Side-chain edits in a minibinder against Campylobacterales LolA

The surface that the binder covers on LolA, a cell envelope biogenesis protein from Campylobacterales, is built from strands, neighbouring loops and short stretches of helix. It mixes nonpolar and aromatic side chains with asparagines and charged residues.

Target sequence: MIKALFLTLFAINIFAQTIHFEESKYIDALDTSTKKTGYINFKEDSIETSYENSDEVLLFQEDTLFIKKKDETVEIDLNRDMPKKIYYTLLEAIYLDDISNLELYFEIEQKNDEVFLKPKSIVANYIKSINYKKNKKLEYLHINMLNNDRISIEQID

The binder is a helical miniprotein of 89 residues.

Starting sequence: SEREAEMEERAREIARGLSAPFREDPGLAERIDARLSRNANTAYSRALLELARAYRATGSEEALVEVLRRYASPAVFDQLSFFLLMLHP

Computed backbone of the complex, before any changes:
């Protein structure tokens, strides 16, 4: 009994991980860059993102993004927002070290520790290229869009 | 058609998504207009330029829907959705 209870508690704890990250965004239509830092909490069936100096919490669960701010919650169906769906699919693939779900959207090339994602038909309408490098921690994730916007994410803990 | 109804719904969602930041930052539409007036070489950038100009002229979400109807395509709307993501997480 005690061993089974211990293993159950241990297994639950193994499935939760929080990283400290920096997000850089370049918006071409404004010629402006912004930087934010925050935390991404990876759980078995969800990804929760929060930013420093913001009370807004983003919860990705089952292809839905919940944006929570004080008393308000906005739900976004990511099946109708492929850009956001791709973003969270990338985070899941990186966290799980499992790129199989990315094969639906990208041709994948791995060179050394770097992964290059070339968009397939549907995704090629808005993504130009994606590359990331993870060696124990996420050194960088670069998302380049056709509209010349860019998102970069780096684990800083 | 079902496709037309879906694109209309997307157009209204994008217009709603743009209206808040345009209203909250009155200079935003002006900066987009200034930036893109020089190099709007794609359907996306022309659509965004016209959206900024329409909002500057009218302050009207419905005017944004009218622009989006003229530029309705999955590629343009997907890029506009990314633009909205860039403005807000």
């Amino acid at each position: 009994m005690i061993k089974a209870l211990f293993l159950t508690l241990f297994a639950i704890n193994i499935f939760a991980q929080t990283i400290h990250f920096e997000e850089s965004k370049y918006i071409d239509a404004l010629d402006t860059s912004t930087k934010k830092t925050g935390y991404i909490n990876f759980k078995e069936d969800s990804i929760e993102t929060s930013y420093e100096n913001s009370d807004e919490v983003l919860l990705f669960q089952e292809d839905t993004l919940f944006i929570k701010k004080k008393d308000e919650t906005v739900e976004i169906d990511l099946n109708r927002d492929m850009p956001k769906k791709i973003y969270y699919t990338l985070l899941e693939a990186i966290y799980l070290d499992d790129i199989s779900n990315l094969e639906l959207y990208f041709e994948i090339e791995q060179k050394n520790d770097e992964v290059f994602l070339k968009p397939k038909s549907i995704v090629a309408n808005y993504i130009k290229s994606i590359n990331y490098k993870k060696n124990k921690k996420l050194e960088y994730l670069h998302i380049n869009m056709l509209n010349n916007d860019r998102i970069s994410i780096e684990q800083i803990d | 058609s079902e496709r037309e109804a879906e694109m209309e719904e997307r157009a209204r969602e994008i217009a709603r998504g743009l209206s808040a930041p345009f209203r909250e930052d009155p200079g935003l539409a002006e900066r987009i207009d200034a930036r893109l007036s020089r190099n709007a070489n794609t359907a996306y950038s022309r659509a965004l330029l016209e959206l900024a100009r329409a909002y500057r002229a009218t302050g009207s979400e419905e005017a944004l829907v009218e622009v989006l109807r003229r530029y309705a395509s999955p590629a343009v709307f997907d890029q506009l959705s990314f633009f909205l993501l860039m403005l807000h997480p």

All structures here are computed models of the complex, and the binding outcomes are predictions drawn from them, not measurements. In the starting model, binder helix 1 meets target Arg80, helix 2 lies along the target loop from Asp28 to Asp31, and helix 3 reaches target Asn147. Helix 5 and the tail after it cover the rest of the site. Each round edits the parent sequence, meaning the best design up to that point, and is judged against it.

Round 1. Tyr44→Phe is predicted to strengthen binding and enters the parent sequence. In helix 3, the tyrosine rests against target Asn147 and hydrogen-bonds to it. Phenylalanine keeps the ring contact without the bond. Elsewhere, binder Gln79 gains a hydrogen bond to the backbone of target Asn125, and binder Phe83 reaches target Ala29. The hydroxyl may not repay the cost of shedding its water, or its removal may let helix 5 settle better.

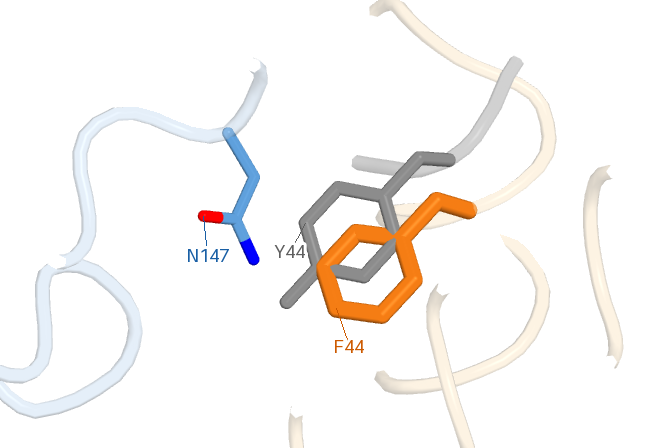
Tyr44→Phe beside target Asn147, with the old side chain in gray, the new one in orange and the target in blue. Each close-up shows one of several predicted models, with close polar atoms joined by dashes; some don't hold up in repeat predictions, and the text doesn't count them.

Round 2. With Met86→Leu the modelled interaction gets weaker, so methionine stays. Both side chains, on helix 5, touch target Lys25, Ile27, Asp149 and Ile151, and the leucine variant even adds a backbone hydrogen bond to Lys25. The contacts do not explain the loss, though a flexible, unbranched chain may fit this surface more closely.

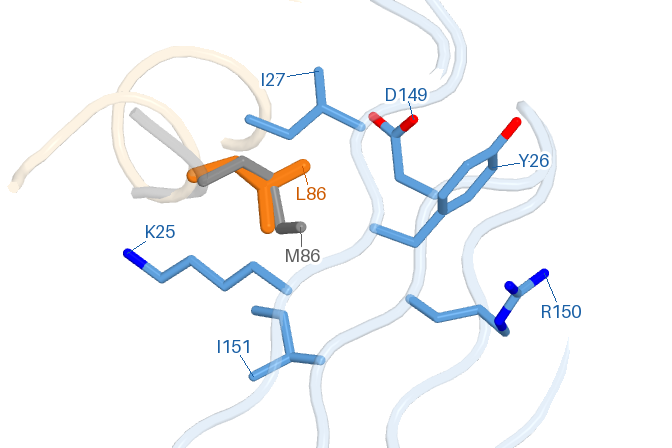
Met86→Leu with target residues including Lys25, Ile27, Asp149 and Ile151.

Round 3. Phe82→Met leaves predicted binding about the same and is not adopted. This helix 5 position keeps its contacts with target Pro83, Tyr126 and Met145 while exchanging target Ile151 for Ile127. The nonpolar patch appears to accept either a ring or a flexible thioether.

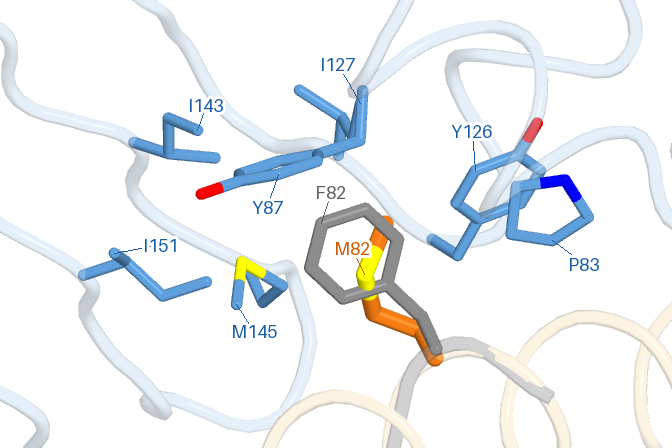
Phe82→Met among target residues including Pro83, Tyr126, Ile127, Met145 and Ile151.

Round 4. For Gln79→Tyr + Ser81→Trp, the predicted effect is strongly negative, and both helix 5 edits are dropped. Tyr79 remains against target Tyr126 and reaches Asn147, but lacks the glutamine's hydrogen bond to the target Asn125 backbone. Trp81 still touches target Pro83 but loses the backbone hydrogen bond to target Lys84. Further along, binder Leu85 moves from target Tyr87 to Ile151, and binder His88 loses its bond to target Glu56. The bulky rings may displace the helix, although neither edit can be blamed separately.

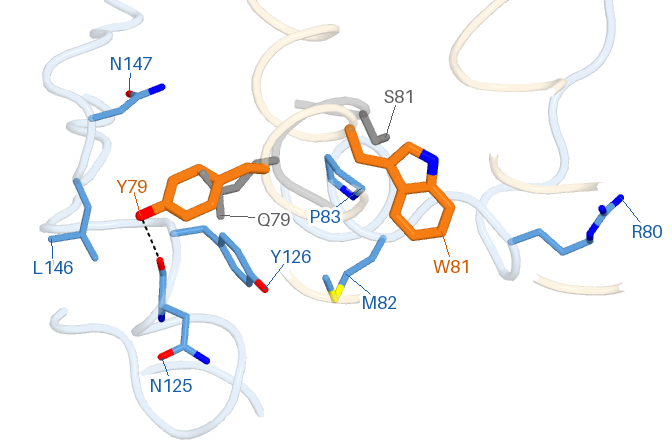
Gln79→Tyr + Ser81→Trp with target residues including Pro83, Asn125, Tyr126 and Asn147.

Round 5. Glu13→Asp + Phe82→Met is expected to help, and both edits are carried forward. In helix 1, the shorter aspartate preserves the salt bridge to target Arg80. Binder Met82 again trades target Ile151 for Ile127 while retaining Pro83, Tyr126 and Met145. Because the methionine alone is neutral in round 3, the gain may come from the aspartate or from the combination; the contacts offer no clear cause.

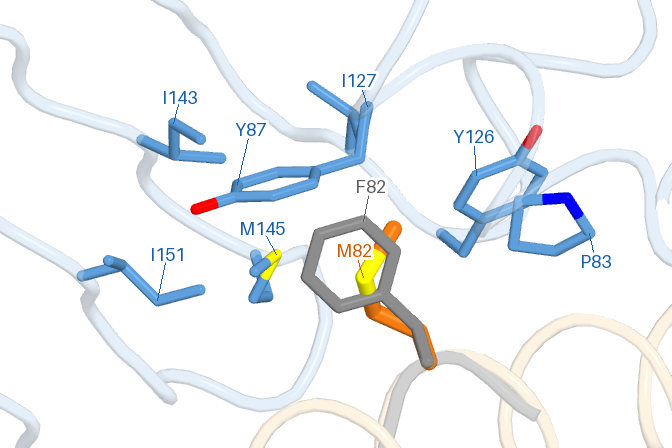
Phe82→Met with surrounding target residues, including Pro83, Tyr126, Ile127 and Met145.

Round 6. Glu9→Arg makes little difference to the modelled interaction, and the parent sequence stands. The helix 1 glutamate lies against target Arg80 in a salt bridge. Arginine instead places a like charge there, and the bridge from binder Asp13 disappears too, while binder Met86 gains contact with target Met145. This tolerance suggests that the charge pairs contribute little, perhaps because water competes for them.

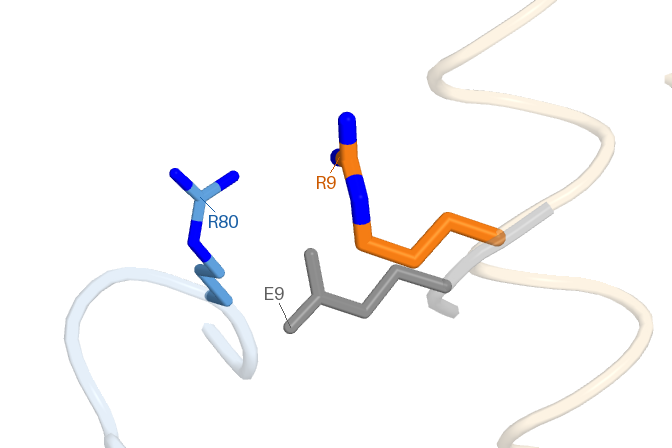
Glu9→Arg beside target Arg80.

Round 7. The predicted effect of Asp13→Ala is neutral, so aspartate is retained. Alanine gives up the salt bridge to target Arg80 and has no lasting contact with the target. The bridge therefore seems dispensable, and is an unlikely explanation by itself for the gain in round 5.

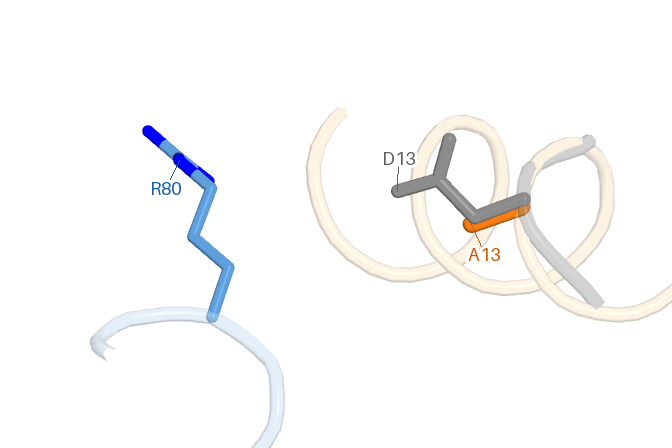
Asp13→Ala beside target Arg80.

Round 8. Ala75→Arg is expected neither to help nor to hurt, and is set aside. The helix 5 alanine sits against target Asn125, and arginine keeps that contact while adding a hydrogen bond to the same residue. Restraining a long, well-hydrated side chain may cost about as much as the bond returns.

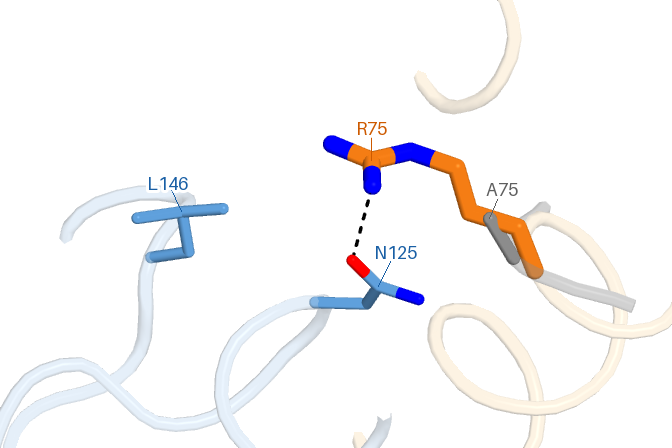
Ala75→Arg with target Asn125 and Leu146.

Round 9. After Phe83→Leu, modelled binding is essentially unchanged, and phenylalanine stays. The ring on helix 5 lies against target Ile27 and Ala29, whereas leucine only grazes target Ile27 and Asp149. Binder Met86 meanwhile picks up target Met145. That contact may compensate, or the ring may contribute little to begin with.

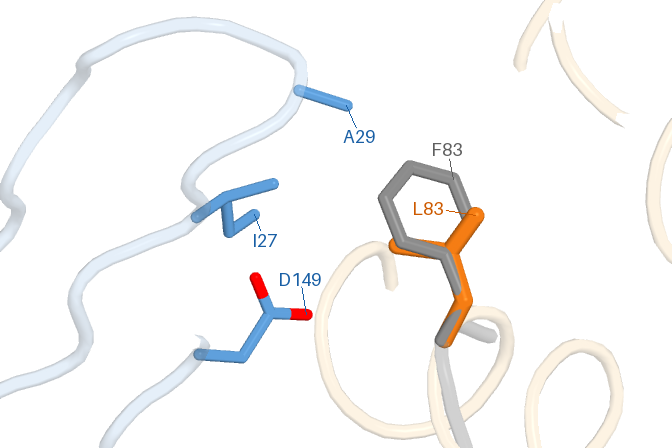
Phe83→Leu with target Ile27, Ala29 and Asp149.

Round 10. Phe44→Trp + Met82→Phe is predicted to weaken binding and is not kept. Tryptophan touches target Asn147 as phenylalanine does, and the restored ring at binder position 82 exchanges target Ile127 for Ile151. The similar showing of the two residues at position 82 in round 3 casts suspicion on the tryptophan, but this pair does not separate the effects.

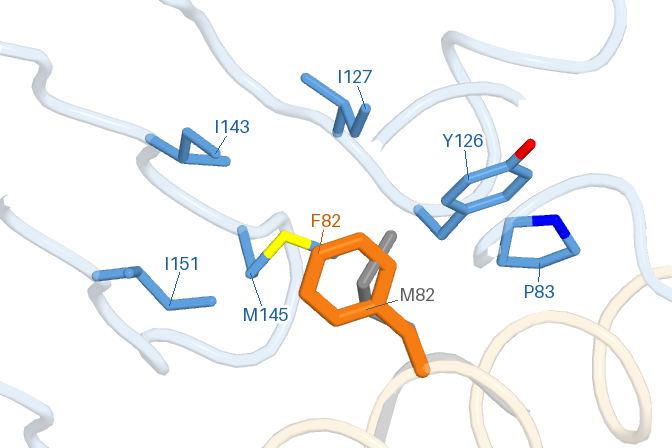
Met82→Phe among target residues including Pro83, Tyr126, Ile127, Met145 and Ile151.

Round 11. Glu24→Leu has no appreciable predicted effect, leaving the parent sequence as it is. The helix 1 glutamate forms a salt bridge with target Lys69, while leucine finds no consistent partner. Binder Arg31 gains contact with target Leu30 and a hydrogen bond to target Thr32, and binder Asp78 bonds to target Asn125. Either these offset the lost bridge, or the bridge matters little.

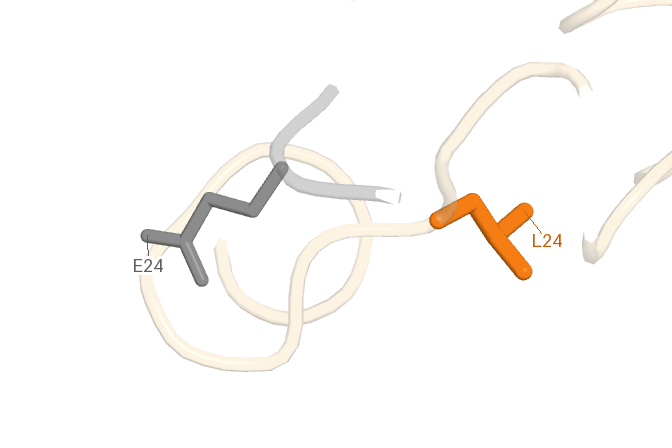
Glu24→Leu, with the old binder laid onto the new pose and no target residue near enough to be drawn.

Round 12. With Glu9→Asn the modelled interaction holds steady, and the edit is not taken up. Asparagine still lies against target Arg80 but, being uncharged, cannot form the salt bridge. As in round 6, a negative charge appears unnecessary here.

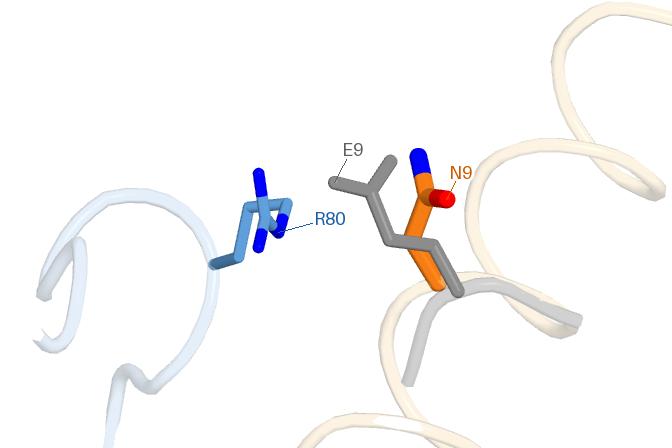
Glu9→Asn beside target Arg80.

Round 13. Ala75→Glu + Asp78→Phe is expected to hurt, and both helix 5 edits are discarded. Glu75 loses the alanine's contact with target Asn125 and only brushes Tyr126. Phe78 keeps the aspartate's contacts with target Pro83 and Tyr126 and adds the target's own Met82. Binder Leu85 gains neighbours, but binder Leu36 leaves target Ala29, binder Phe44 leaves target Asn147, and binder Gln79 loses its bond to the target Asn125 backbone. Such scattered changes suggest a shift of the whole binder, which either edit could cause.

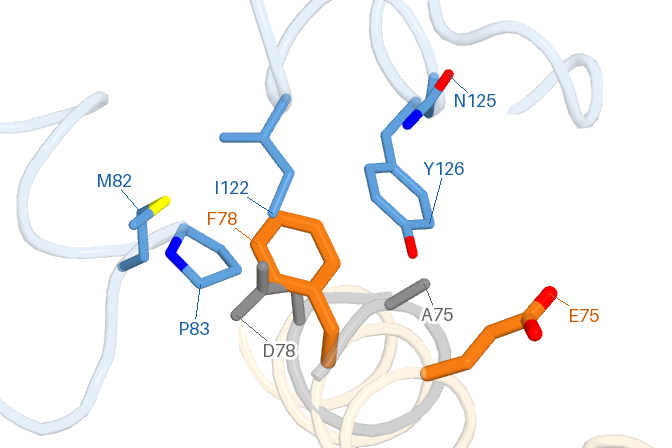
Ala75→Glu + Asp78→Phe with target Met82, Pro83, Ile122, Asn125 and Tyr126.

Round 14. Predicted binding stays level with Glu9→Ala, so glutamate remains. Alanine touches target Arg80 without a salt bridge, binder Arg10 also comes against that arginine, and binder Met86 reaches target Met145. Acidic, basic, neutral polar and small side chains thus all fare similarly at position 9.

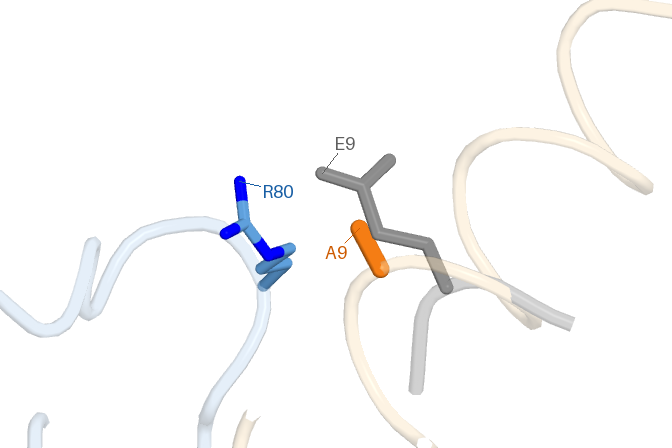
Glu9→Ala beside target Arg80.

Round 15. Phe44→Trp on its own makes the modelled interaction weaker and is rejected. The indole still meets target Asn147, but binder Leu36 loses target Ala29 and binder Gln79 loses target Tyr126. New contacts from binder Met86 to target Met145 and from binder Pro89 to target Glu56 evidently do not make up for this. The larger ring may disturb the seating of the other helices, and it could account for the loss in round 10.

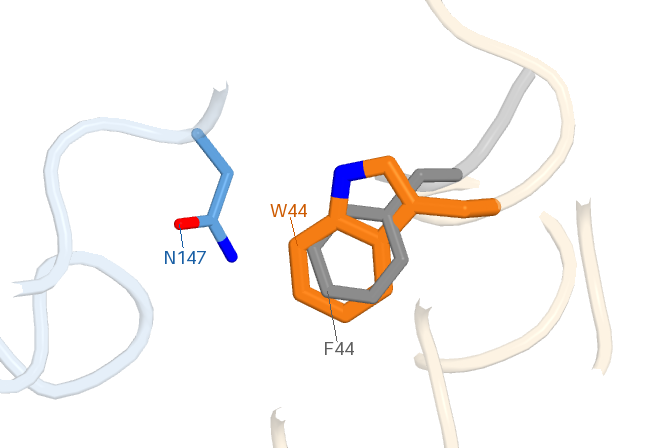
Phe44→Trp beside target Asn147.

Round 16. For Ala75→Ser the predicted effect is positive, and serine joins the parent sequence. It preserves the contact with target Asn125 and adds a hydrogen bond to that residue's backbone. Arginine also bonds to Asn125 in round 8, without benefit, so the advantage plausibly lies in reaching the backbone with a short side chain that has little freedom to lose.

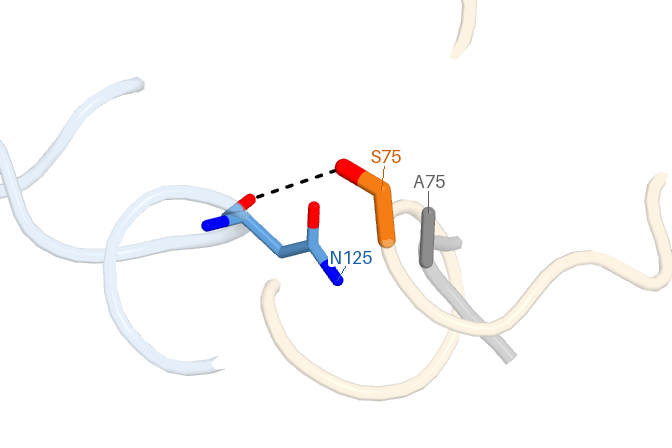
Ala75→Ser beside target Asn125.

Round 17. Phe44→Leu is predicted to weaken binding greatly, and phenylalanine is kept. Leucine still touches target Asn147, but binder Ser75 loses both its contact and its hydrogen bond with target Asn125, while binder Arg10 gains a bond to the target Arg80 backbone. A smaller, branched side chain may fail to support the arrangement of helices that a flat phenyl ring allows.

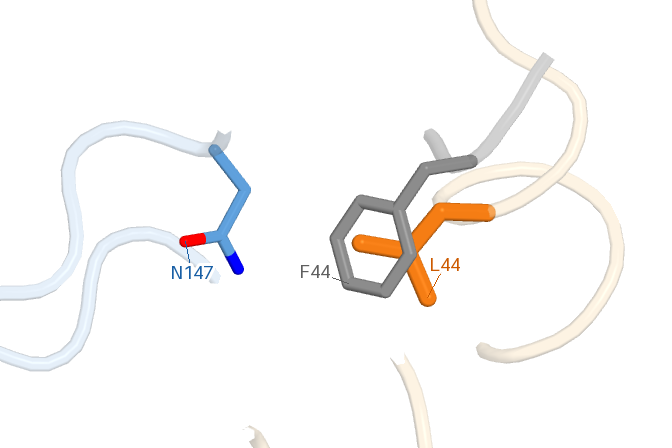
Phe44→Leu beside target Asn147.

The best design overall is that of round 16, which differs from the start by Glu13→Asp + Tyr44→Phe + Ala75→Ser + Phe82→Met. Its predicted binding is far stronger than that of the starting design, and its interface is modelled with confidence.

Final sequence: SEREAEMEERARDIARGLSAPFREDPGLAERIDARLSRNANTAFSRALLELARAYRATGSEEALVEVLRRYASPSVFDQLSMFLLMLHP

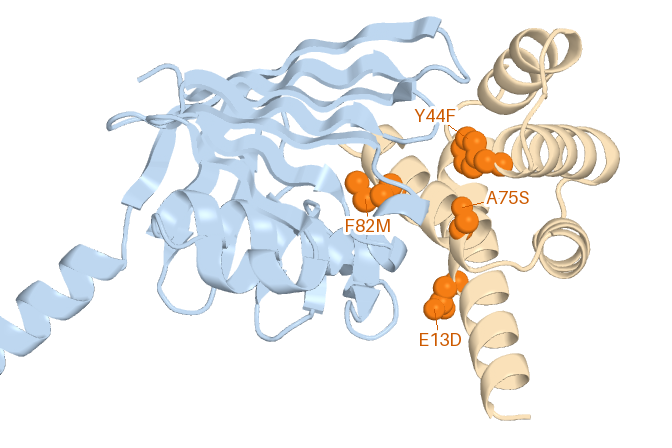
The whole final complex, with the target in pale blue, the binder in pale orange and the side chains that differ from the start as orange spheres.

Against this target, the predictions favor a binder whose helix 5 presents nonpolar side chains of suitable shape. Binder position 82 accepts methionine or phenylalanine against target Pro83, Tyr126 and Met145, and position 83 accepts phenylalanine or leucine. Position 86 prefers methionine to leucine against target Ile27 and Ile151. The clearest preferences lie beside the target's asparagines: phenylalanine at binder position 44 against Asn147, and a small hydrogen-bonding serine at binder position 75 against the Asn125 backbone. In the final model, binder Leu28, Ile32, Arg35 and Leu36 also hold the target loop from Asp28 to Asp31, while binder Leu85, His88 and Pro89 engage the region of target Lys25, Tyr51 and Glu56, though no edit tests these positions.

Individual salt bridges from binder positions 9, 13 and 24 appear optional. The predictions disfavor tyrosine, tryptophan and especially leucine in place of binder Phe44. They also favor keeping the polar Asp78, Gln79 and Ser81 of helix 5 over large aromatic replacements, with the caution that those replacements are tested only in paired edits.